Biochemist: The target is an anti-sigma factor antagonist from Planctomycetia: MTNTKRIDVSESASVTVVRFKDSKIIDPESIQELGAELFDLIEQDDRKKLVLNFSDIEFLSSAALGKLITFDKKAKRAGSRLILTNISPEIFQVFAITNLDKLFEIKDTEADGLAVL

The starting nanobody, numbered sequentially like the target, is: QVQLVETGGGLVQAGGSLRLSCAASGNISDLLATGWYRQAPGKQRELVAAIYFDGGTIYADSVQGRFTISRDNAKNAVYLQMNSLTPEDTAVYFCNAWRAAVSGGSFIEDYWGQGTQVTVSS

Computed backbone of the complex, before any changes:
């Protein structure tokens, strides 16, 4: 496990499970660090099966969502599979309104995400 | 404030092509996405395509493979190339954009152009 500032990374049944250390990802430095840490999972560590668990997230800006979109694109290009889980109803409305629910593979819970990987 | 201006609509024969343009101006540096919706008479407005800030794209099933969304960052413009048009594509096409900021609840700012008519004759 790499010592990271923005994410917690663990393994469950050969799947990389990511949790967020911050409930709100607002400032530009935090957003850049978040992006870099996520991208490293693909580009440095070549993780093939990933779950991002949103249980701890209360706020996402457009810039943070942009990092997630870039992360998904990098994962797809590398042949990795990314599933987002545990998205609160309030945050899910943002995904639904902006059609990001059509871009990402989303499951209700971490267990549901693990079950399909 | 964001301003969106659509151009490129018109009348075209079935099987033909059109290219719509959406020019964006104002406070546009942190938009999440720009996209195209359409509304045919008596129908609900529906998503056609969207392009996200880092280049991700989505398409409605009905246009997949026929329409292509693209962006020119130098011109602050988004394009919709529409090929193999059918009369079912006849609609007013609207450019839109989103800015997302979620704080204790969901909040989306959305911006809309005036729309441009596309008519596909048989």
């Amino acid at each position: 496990m790499t010592n990271t500032k923005r994410i917690d990374v663990s393994e469950s049944a050969s799947v990389t499970v990511v949790r967020f250390k911050d409930s709100k990802i607002i400032d530009p430095e935090s957003i850049q660090e978040l992006g870099a840490e996520l991208f490293d999972l693909i580009e440095q560590d070549d993780r093939k099966k990933l779950v991002l668990n949103f249980s701890d997230i209360e706020f996402l800006s457009s810039a943070a969502l942009g990092k997630l979109i870039t992360f998904d694109k990098k994962a797809k290009r590398a042949g990795s599979r990314l599933i987002l889980t545990n998205i609160s109803p309030e945050i899910f409305q943002v995904f639904a309104i902006t059609n990001l629910d059509k871009l990402f593979e989303i499951k209700d819970t971490e267990a549901d995400g693990l079950a399909v990987l | 404030q964001v301003q969106l201006v659509e151009t490129g609509g018109g009348l075209v024969q079935a099987g033909g092509s059109l290219r719509l343009s959406c020019a964006a101006s104002g406070n546009i540096s942190d938009l999440l996405a720009t996209g195209w919706y359409r509304q045919a008479p008596g129908k609900q407005r529906e998503l056609v395509a969207a392009i996200y800030f880092d280049g991700g794209t989505i398409y409605a099933d009905s246009v997949q493979g026929r329409f292509t969304i693209s962006r020119d960052n130098a011109k602050n413009a988004v394009y919709l190339q529409m090929n193999s048009l059918t009369p079912e594509d006849t609609a007013v096409y609207f450019c839109n954009a989103w800015r997302a900021a979620v704080s204790g609840g969901s909040f989306i700012e959305d911006y809309w152009g005036q729309g441009t008519q596309v008519t596909v004759s048989s």

Structural biologist: All the structures and outcomes here are computed, not measured.

Biochemist: In the binder, CDR2's I58 rests on target N99 and L103, and CDR3's A100 hydrogen-bonds through its backbone to target S62. Do I58L and A100V make a better predicted binder?

Structural biologist: Yes, and this becomes the incumbent. L58 meets target N99 and K102. V100 packs on target S61 and S62, keeping a bond to S62, and binder D30 gains one too. The fit may be snugger, but neither swap can be credited alone.

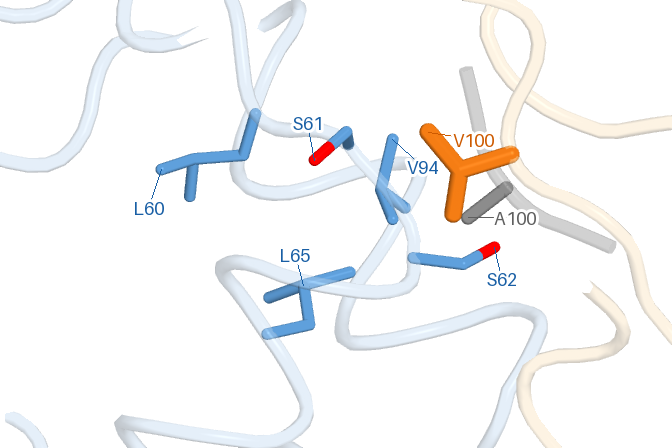
A100V near target S61 and S62, with the old side chain gray, the new one orange and target residues blue. The close-ups each come from a single predicted structure, whose polar contacts are dashed; the text follows the consensus of the predictions, so the two can differ.

Biochemist: CDR3's V102 grazes target F59. Should V102I strengthen or weaken the modelled complex?

Structural biologist: Neither. Isoleucine packs against F59, but that contact seems to add little. The incumbent stays.

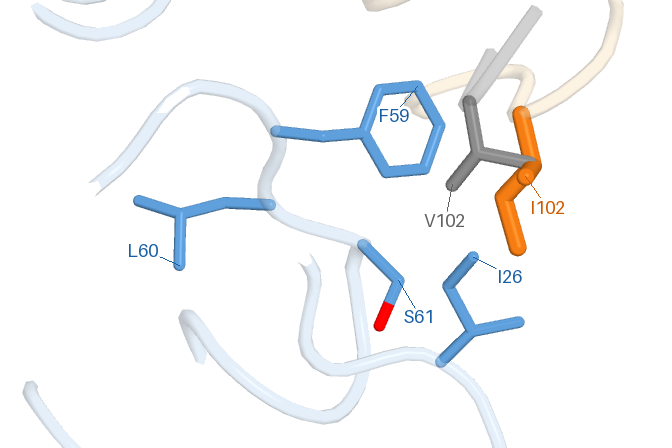
V102I beside target F59.

Biochemist: I108, also in CDR3, lies on the target's helical V94 and I97. Would I108M help or hurt the predicted interaction?

Structural biologist: Hurt. Methionine keeps both partners and adds target T98, so lost contacts aren't the explanation. Its flexible chain may cost more to hold still.

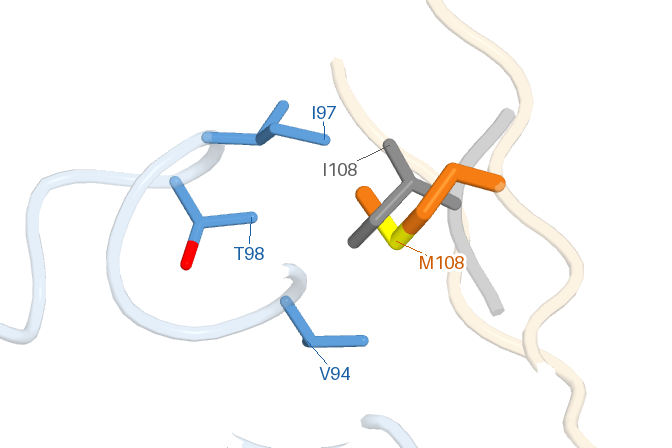
I108M with target V94, I97 and T98.

Biochemist: Its neighbour F107 leans on target E90 and V94. How does F107Y fare against the incumbent?

Structural biologist: About equally in the predictions, so we keep phenylalanine. Tyrosine retains that packing and bonds to the backbone of target E58, perhaps only replacing a bond to water.

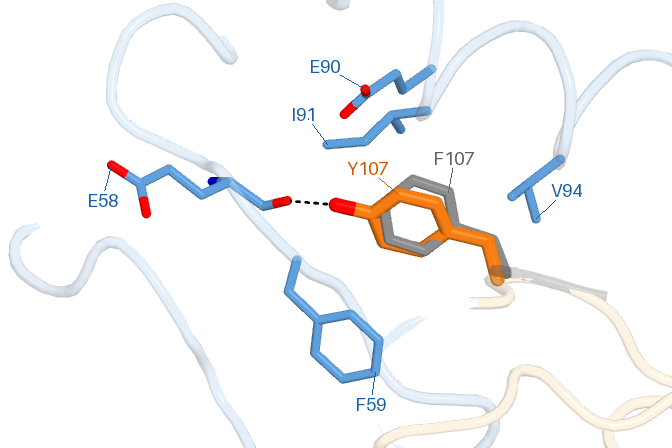
F107Y with target E58, E90 and V94.

Biochemist: CDR2's Y52 packs on target I69 and L100 and hydrogen-bonds to the backbone of target T98. Is predicted complex formation favoured or disfavoured by Y52L?

Structural biologist: Strongly disfavoured, with no reliable binding arrangement emerging. Leucine lacks both the broad ring and the hydroxyl, and either could matter.

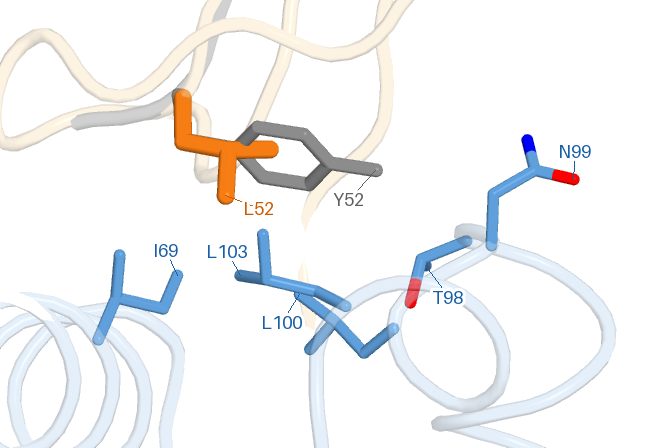
Y52L laid onto the earlier design's pose, near target I69, T98 and L100.

Biochemist: In CDR3, W98 covers target I97 and T98, while A101 has no steady partner. Are W98L and A101G together predicted to be beneficial, detrimental or neutral?

Structural biologist: Detrimental. L98 keeps both partners and G101 brushes target F59, but binder D30 loses its bond to target S62. A smaller side chain or a looser loop could be responsible.

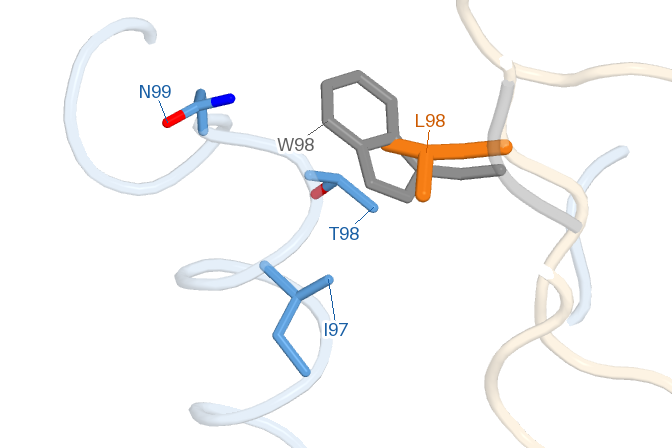
W98L beside target I97 and T98.

Biochemist: CDR1's L32 sits against target S62, L65 and T98. Does L32A improve predicted binding?

Structural biologist: No, it is far worse, and the complex can't be placed with confidence. Alanine probably leaves a gap where leucine fills the space between target helices.

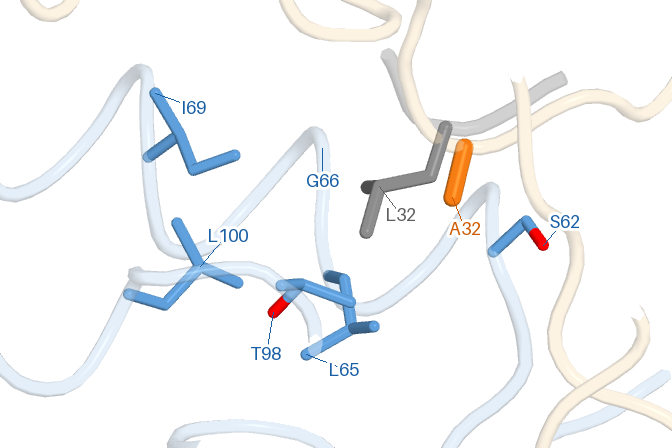
L32A with target S62, L65 and T98.

Biochemist: CDR1's L31 only skims target S62, as binder V102 does target F59. Do L31I and V102Y strengthen or weaken the modelled complex?

Structural biologist: Neither, so the incumbent holds. I31 still skims S62, while Y102 packs on F59 and bonds to target K24. Binder I108 gains target T98, but binder V100 loses target S61. These changes may cancel, or simply matter little.

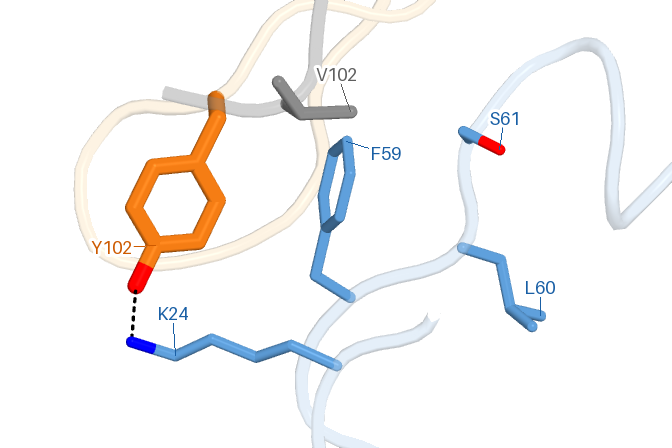
V102Y with target K24 and F59.

Biochemist: Binder L58 rests on target N99 and K102. Would L58Y be expected to help or hurt?

Structural biologist: Hurt badly, leaving no trustworthy model of the complex. A long, rigid tyrosine may not fit where leucine does.

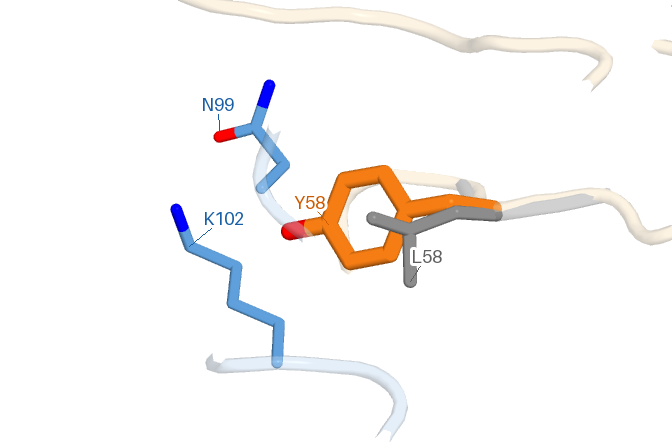
L58Y laid onto the earlier design's pose, beside target N99 and K102.

Biochemist: Back to binder W98, on target I97 and T98. How does W98H compare with the incumbent?

Structural biologist: It is predicted to fare about equally, and tryptophan stays. Histidine holds only T98, while binder V100 picks up target V94. Tryptophan's full bulk therefore seems dispensable.

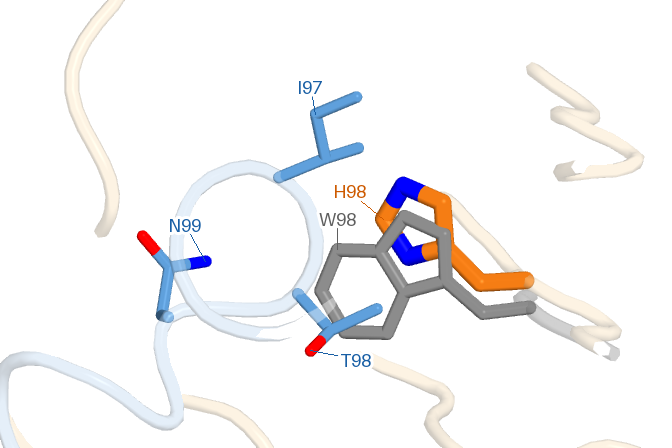
W98H near target I97 and T98.

Biochemist: And L58A, at the binder position touching target N99 and K102? Is complex formation favoured or disfavoured?

Structural biologist: Heavily disfavoured in the predictions, with no convincing docking. Alanine presumably falls short of those partners. Taken with tyrosine, that suggests a need for the right size and shape.

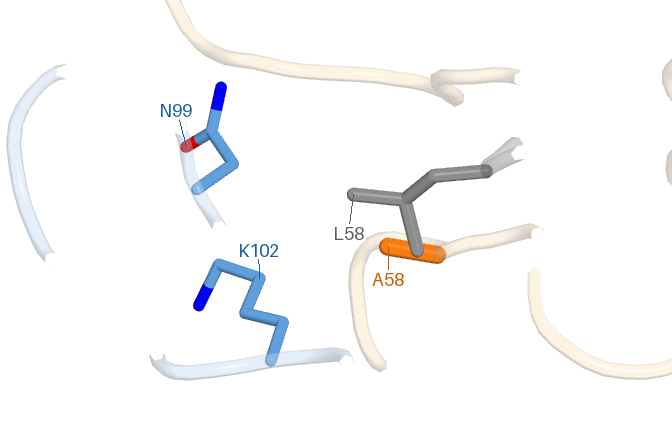
L58A with target N99 and K102.

Biochemist: Choose a predicted label for L32K, replacing the binder leucine on target S62, L65 and T98: beneficial, detrimental or neutral.

Structural biologist: Severely detrimental. No dependable binding mode appears. Lysine has the length, but would probably bury a charge against nonpolar L65.

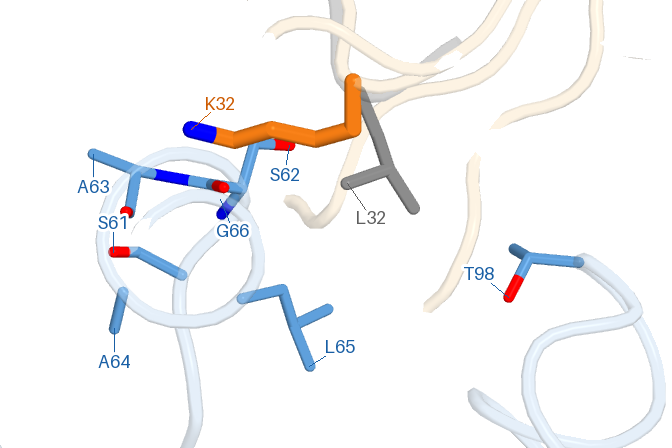
L32K laid onto the earlier design's pose, near target S62, L65 and T98.

Biochemist: CDR2's F53 presses on target A63. Does F53I give a better predicted binder?

Structural biologist: Yes, a far better one, and it takes over as incumbent. Isoleucine only lightly touches target S62 and G66, so new contacts don't explain the gain. Removing the ring may let the loop settle against this helix.

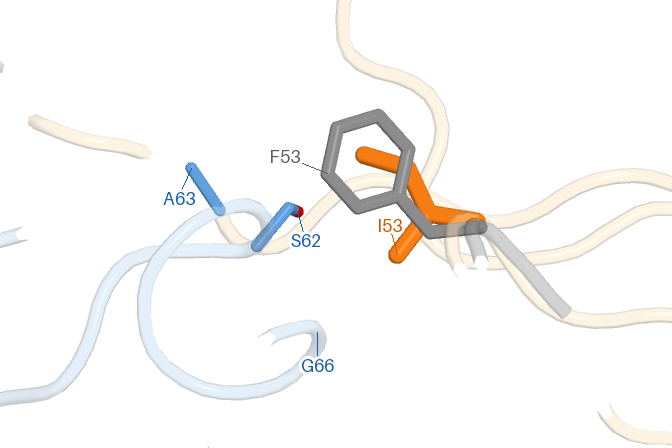
F53I with target S62, A63 and G66.

Biochemist: G56, in the same loop, hardly reaches target K73. Does G56T strengthen or weaken the modelled complex?

Structural biologist: Strengthens it, giving a new incumbent. Threonine packs on target I69 and hydrogen-bonds to K73, while binder Y52 and L58 gain target L103. Its methyl and hydroxyl likely suit this partly greasy, partly polar patch.

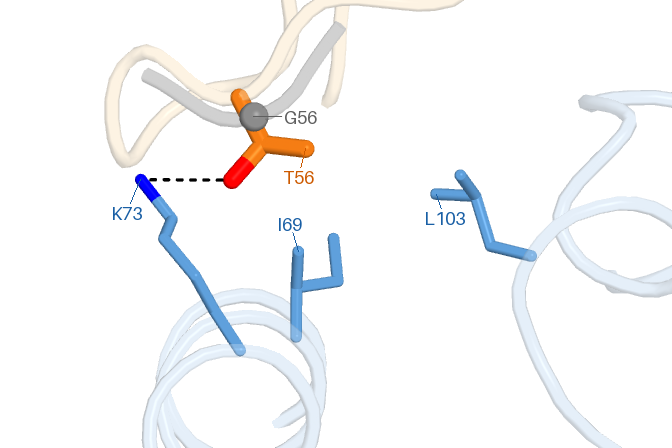
G56T with target I69, K73 and L103.

Biochemist: Binder Y52 now touches target I69, L100, L103 and the T98 backbone, and binder L58 touches target K102 and L103. Would Y52D with L58I help or hurt?

Structural biologist: Hurt greatly, with no credible complex predicted. I suspect aspartate, which brings charge to a hydrophobic patch, since the starting design accommodates I58. The pair can't settle that, though.

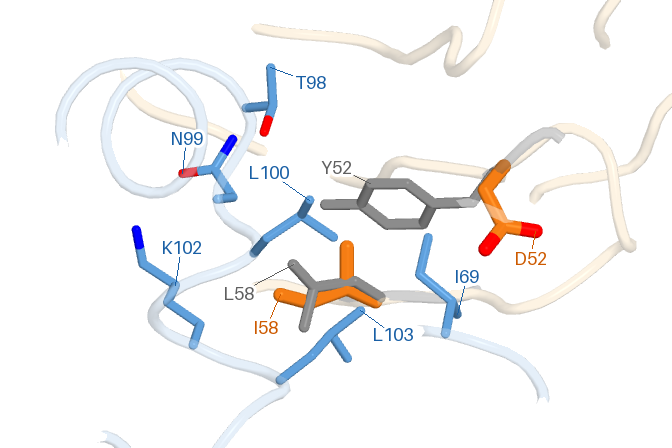
Y52D and L58I laid onto the earlier design's pose, near target I69, L100, K102 and L103.

Biochemist: CDR1's D30 bonds through its backbone to target S62, and binder L58 still meets target K102 and L103. How does D30F with L58F fare?

Structural biologist: Worse than the incumbent in the predictions. Both positions keep their contacts, which leaves the decline unexplained. A ring at 58 may fit awkwardly, echoing tyrosine, but D30F could also contribute.

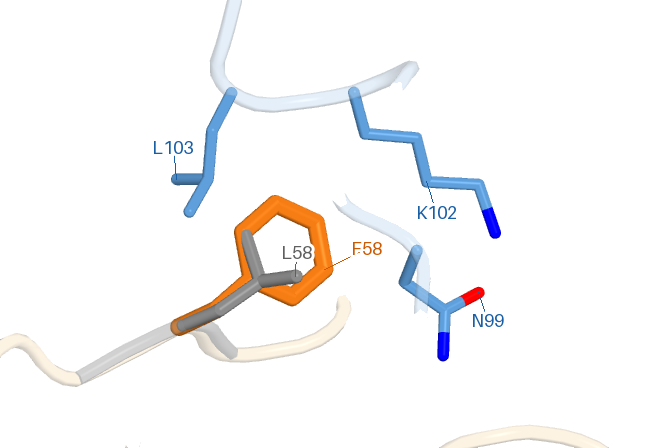
L58F beside target K102 and L103.

Biochemist: Binder L32 packs on target S62, L65 and T98, and CDR3's R99 just brushes S62. Is complex formation favoured or disfavoured by L32I with R99Y?

Structural biologist: Disfavoured, as modelled. I32 keeps S62 and L65 but loses T98, while Y99 remains marginal. Isoleucine's earlier branching may shorten its reach, although R99Y can't be excluded.

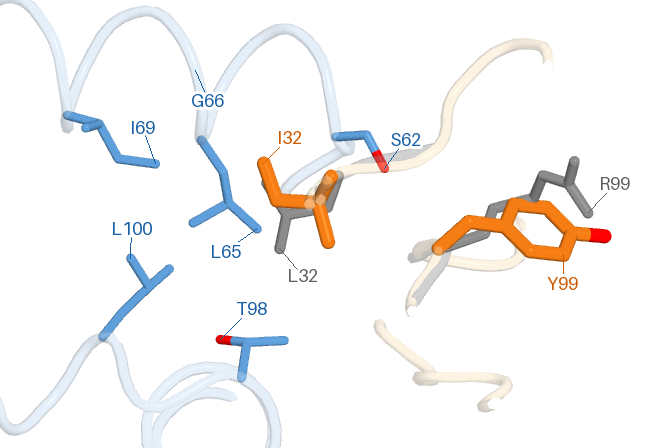
L32I and R99Y, with target S62, L65 and T98.

Biochemist: CDR3's S106 lightly touches target E58, F59, L60, E90, I91 and V94. Is S106N predicted to be beneficial, detrimental or neutral?

Structural biologist: Neutral, so serine stays. Asparagine packs on F59 and bonds to the backbones of E58 and L60. Shedding water from those polar groups may offset the gain.

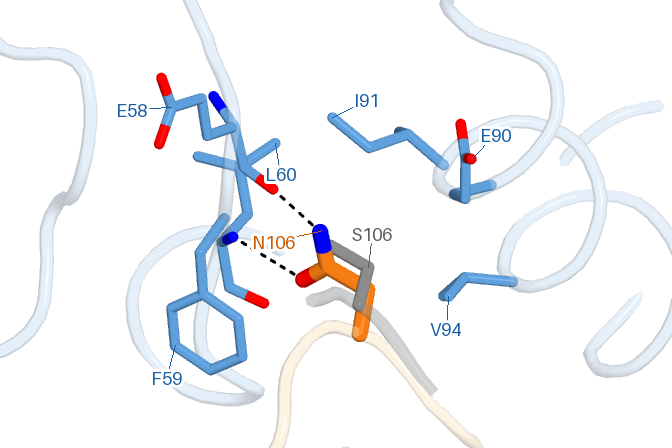
S106N with target E58, F59 and L60.

Biochemist: Which design is best overall?

Structural biologist: The one carrying I58L, A100V, F53I and G56T, predicted to bind far better than the start, with a confidently modelled interface: QVQLVETGGGLVQAGGSLRLSCAASGNISDLLATGWYRQAPGKQRELVAAIYIDGTTLYADSVQGRFTISRDNAKNAVYLQMNSLTPEDTAVYFCNAWRVAVSGGSFIEDYWGQGTQVTVSS

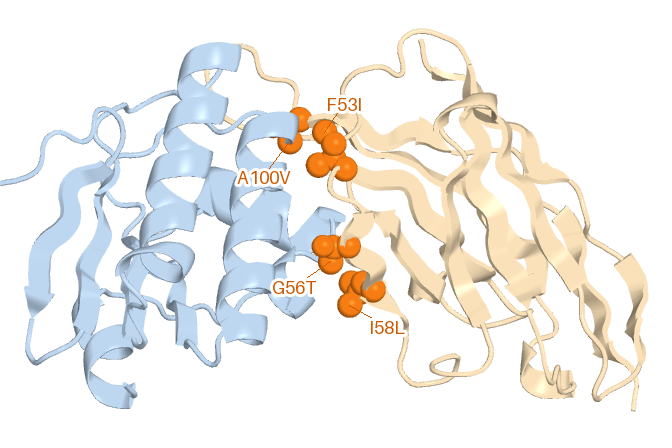
The final complex, with the target pale blue, the binder pale orange and side chains that differ from the start as orange spheres.

Biochemist: So what does this target want from a binder?

Structural biologist: The predictions favour well-fitted, largely hydrophobic side chains on its helices. They prefer leucine at binder 32 against target L65 and T98, tyrosine at 52 over target I69, L100 and L103, and leucine at 58 beside target K102 and L103. Isoleucine is preferred to phenylalanine at 53 and to methionine at 108, and threonine to glycine at 56, where it bridges target I69 and K73.

Around these, binder Y37 bonds to target N99, binder D54 to target T70, and the backbones of binder D30 and V100 to target S62, though none of those bonds is tested alone. Binder 98 tolerates histidine, and added contacts at 102, 106 and 107 bring no clear predicted gain. The predictions argue against shrinking 32, 52 or 58, putting tyrosine at 58, or placing charge in the hydrophobic patches.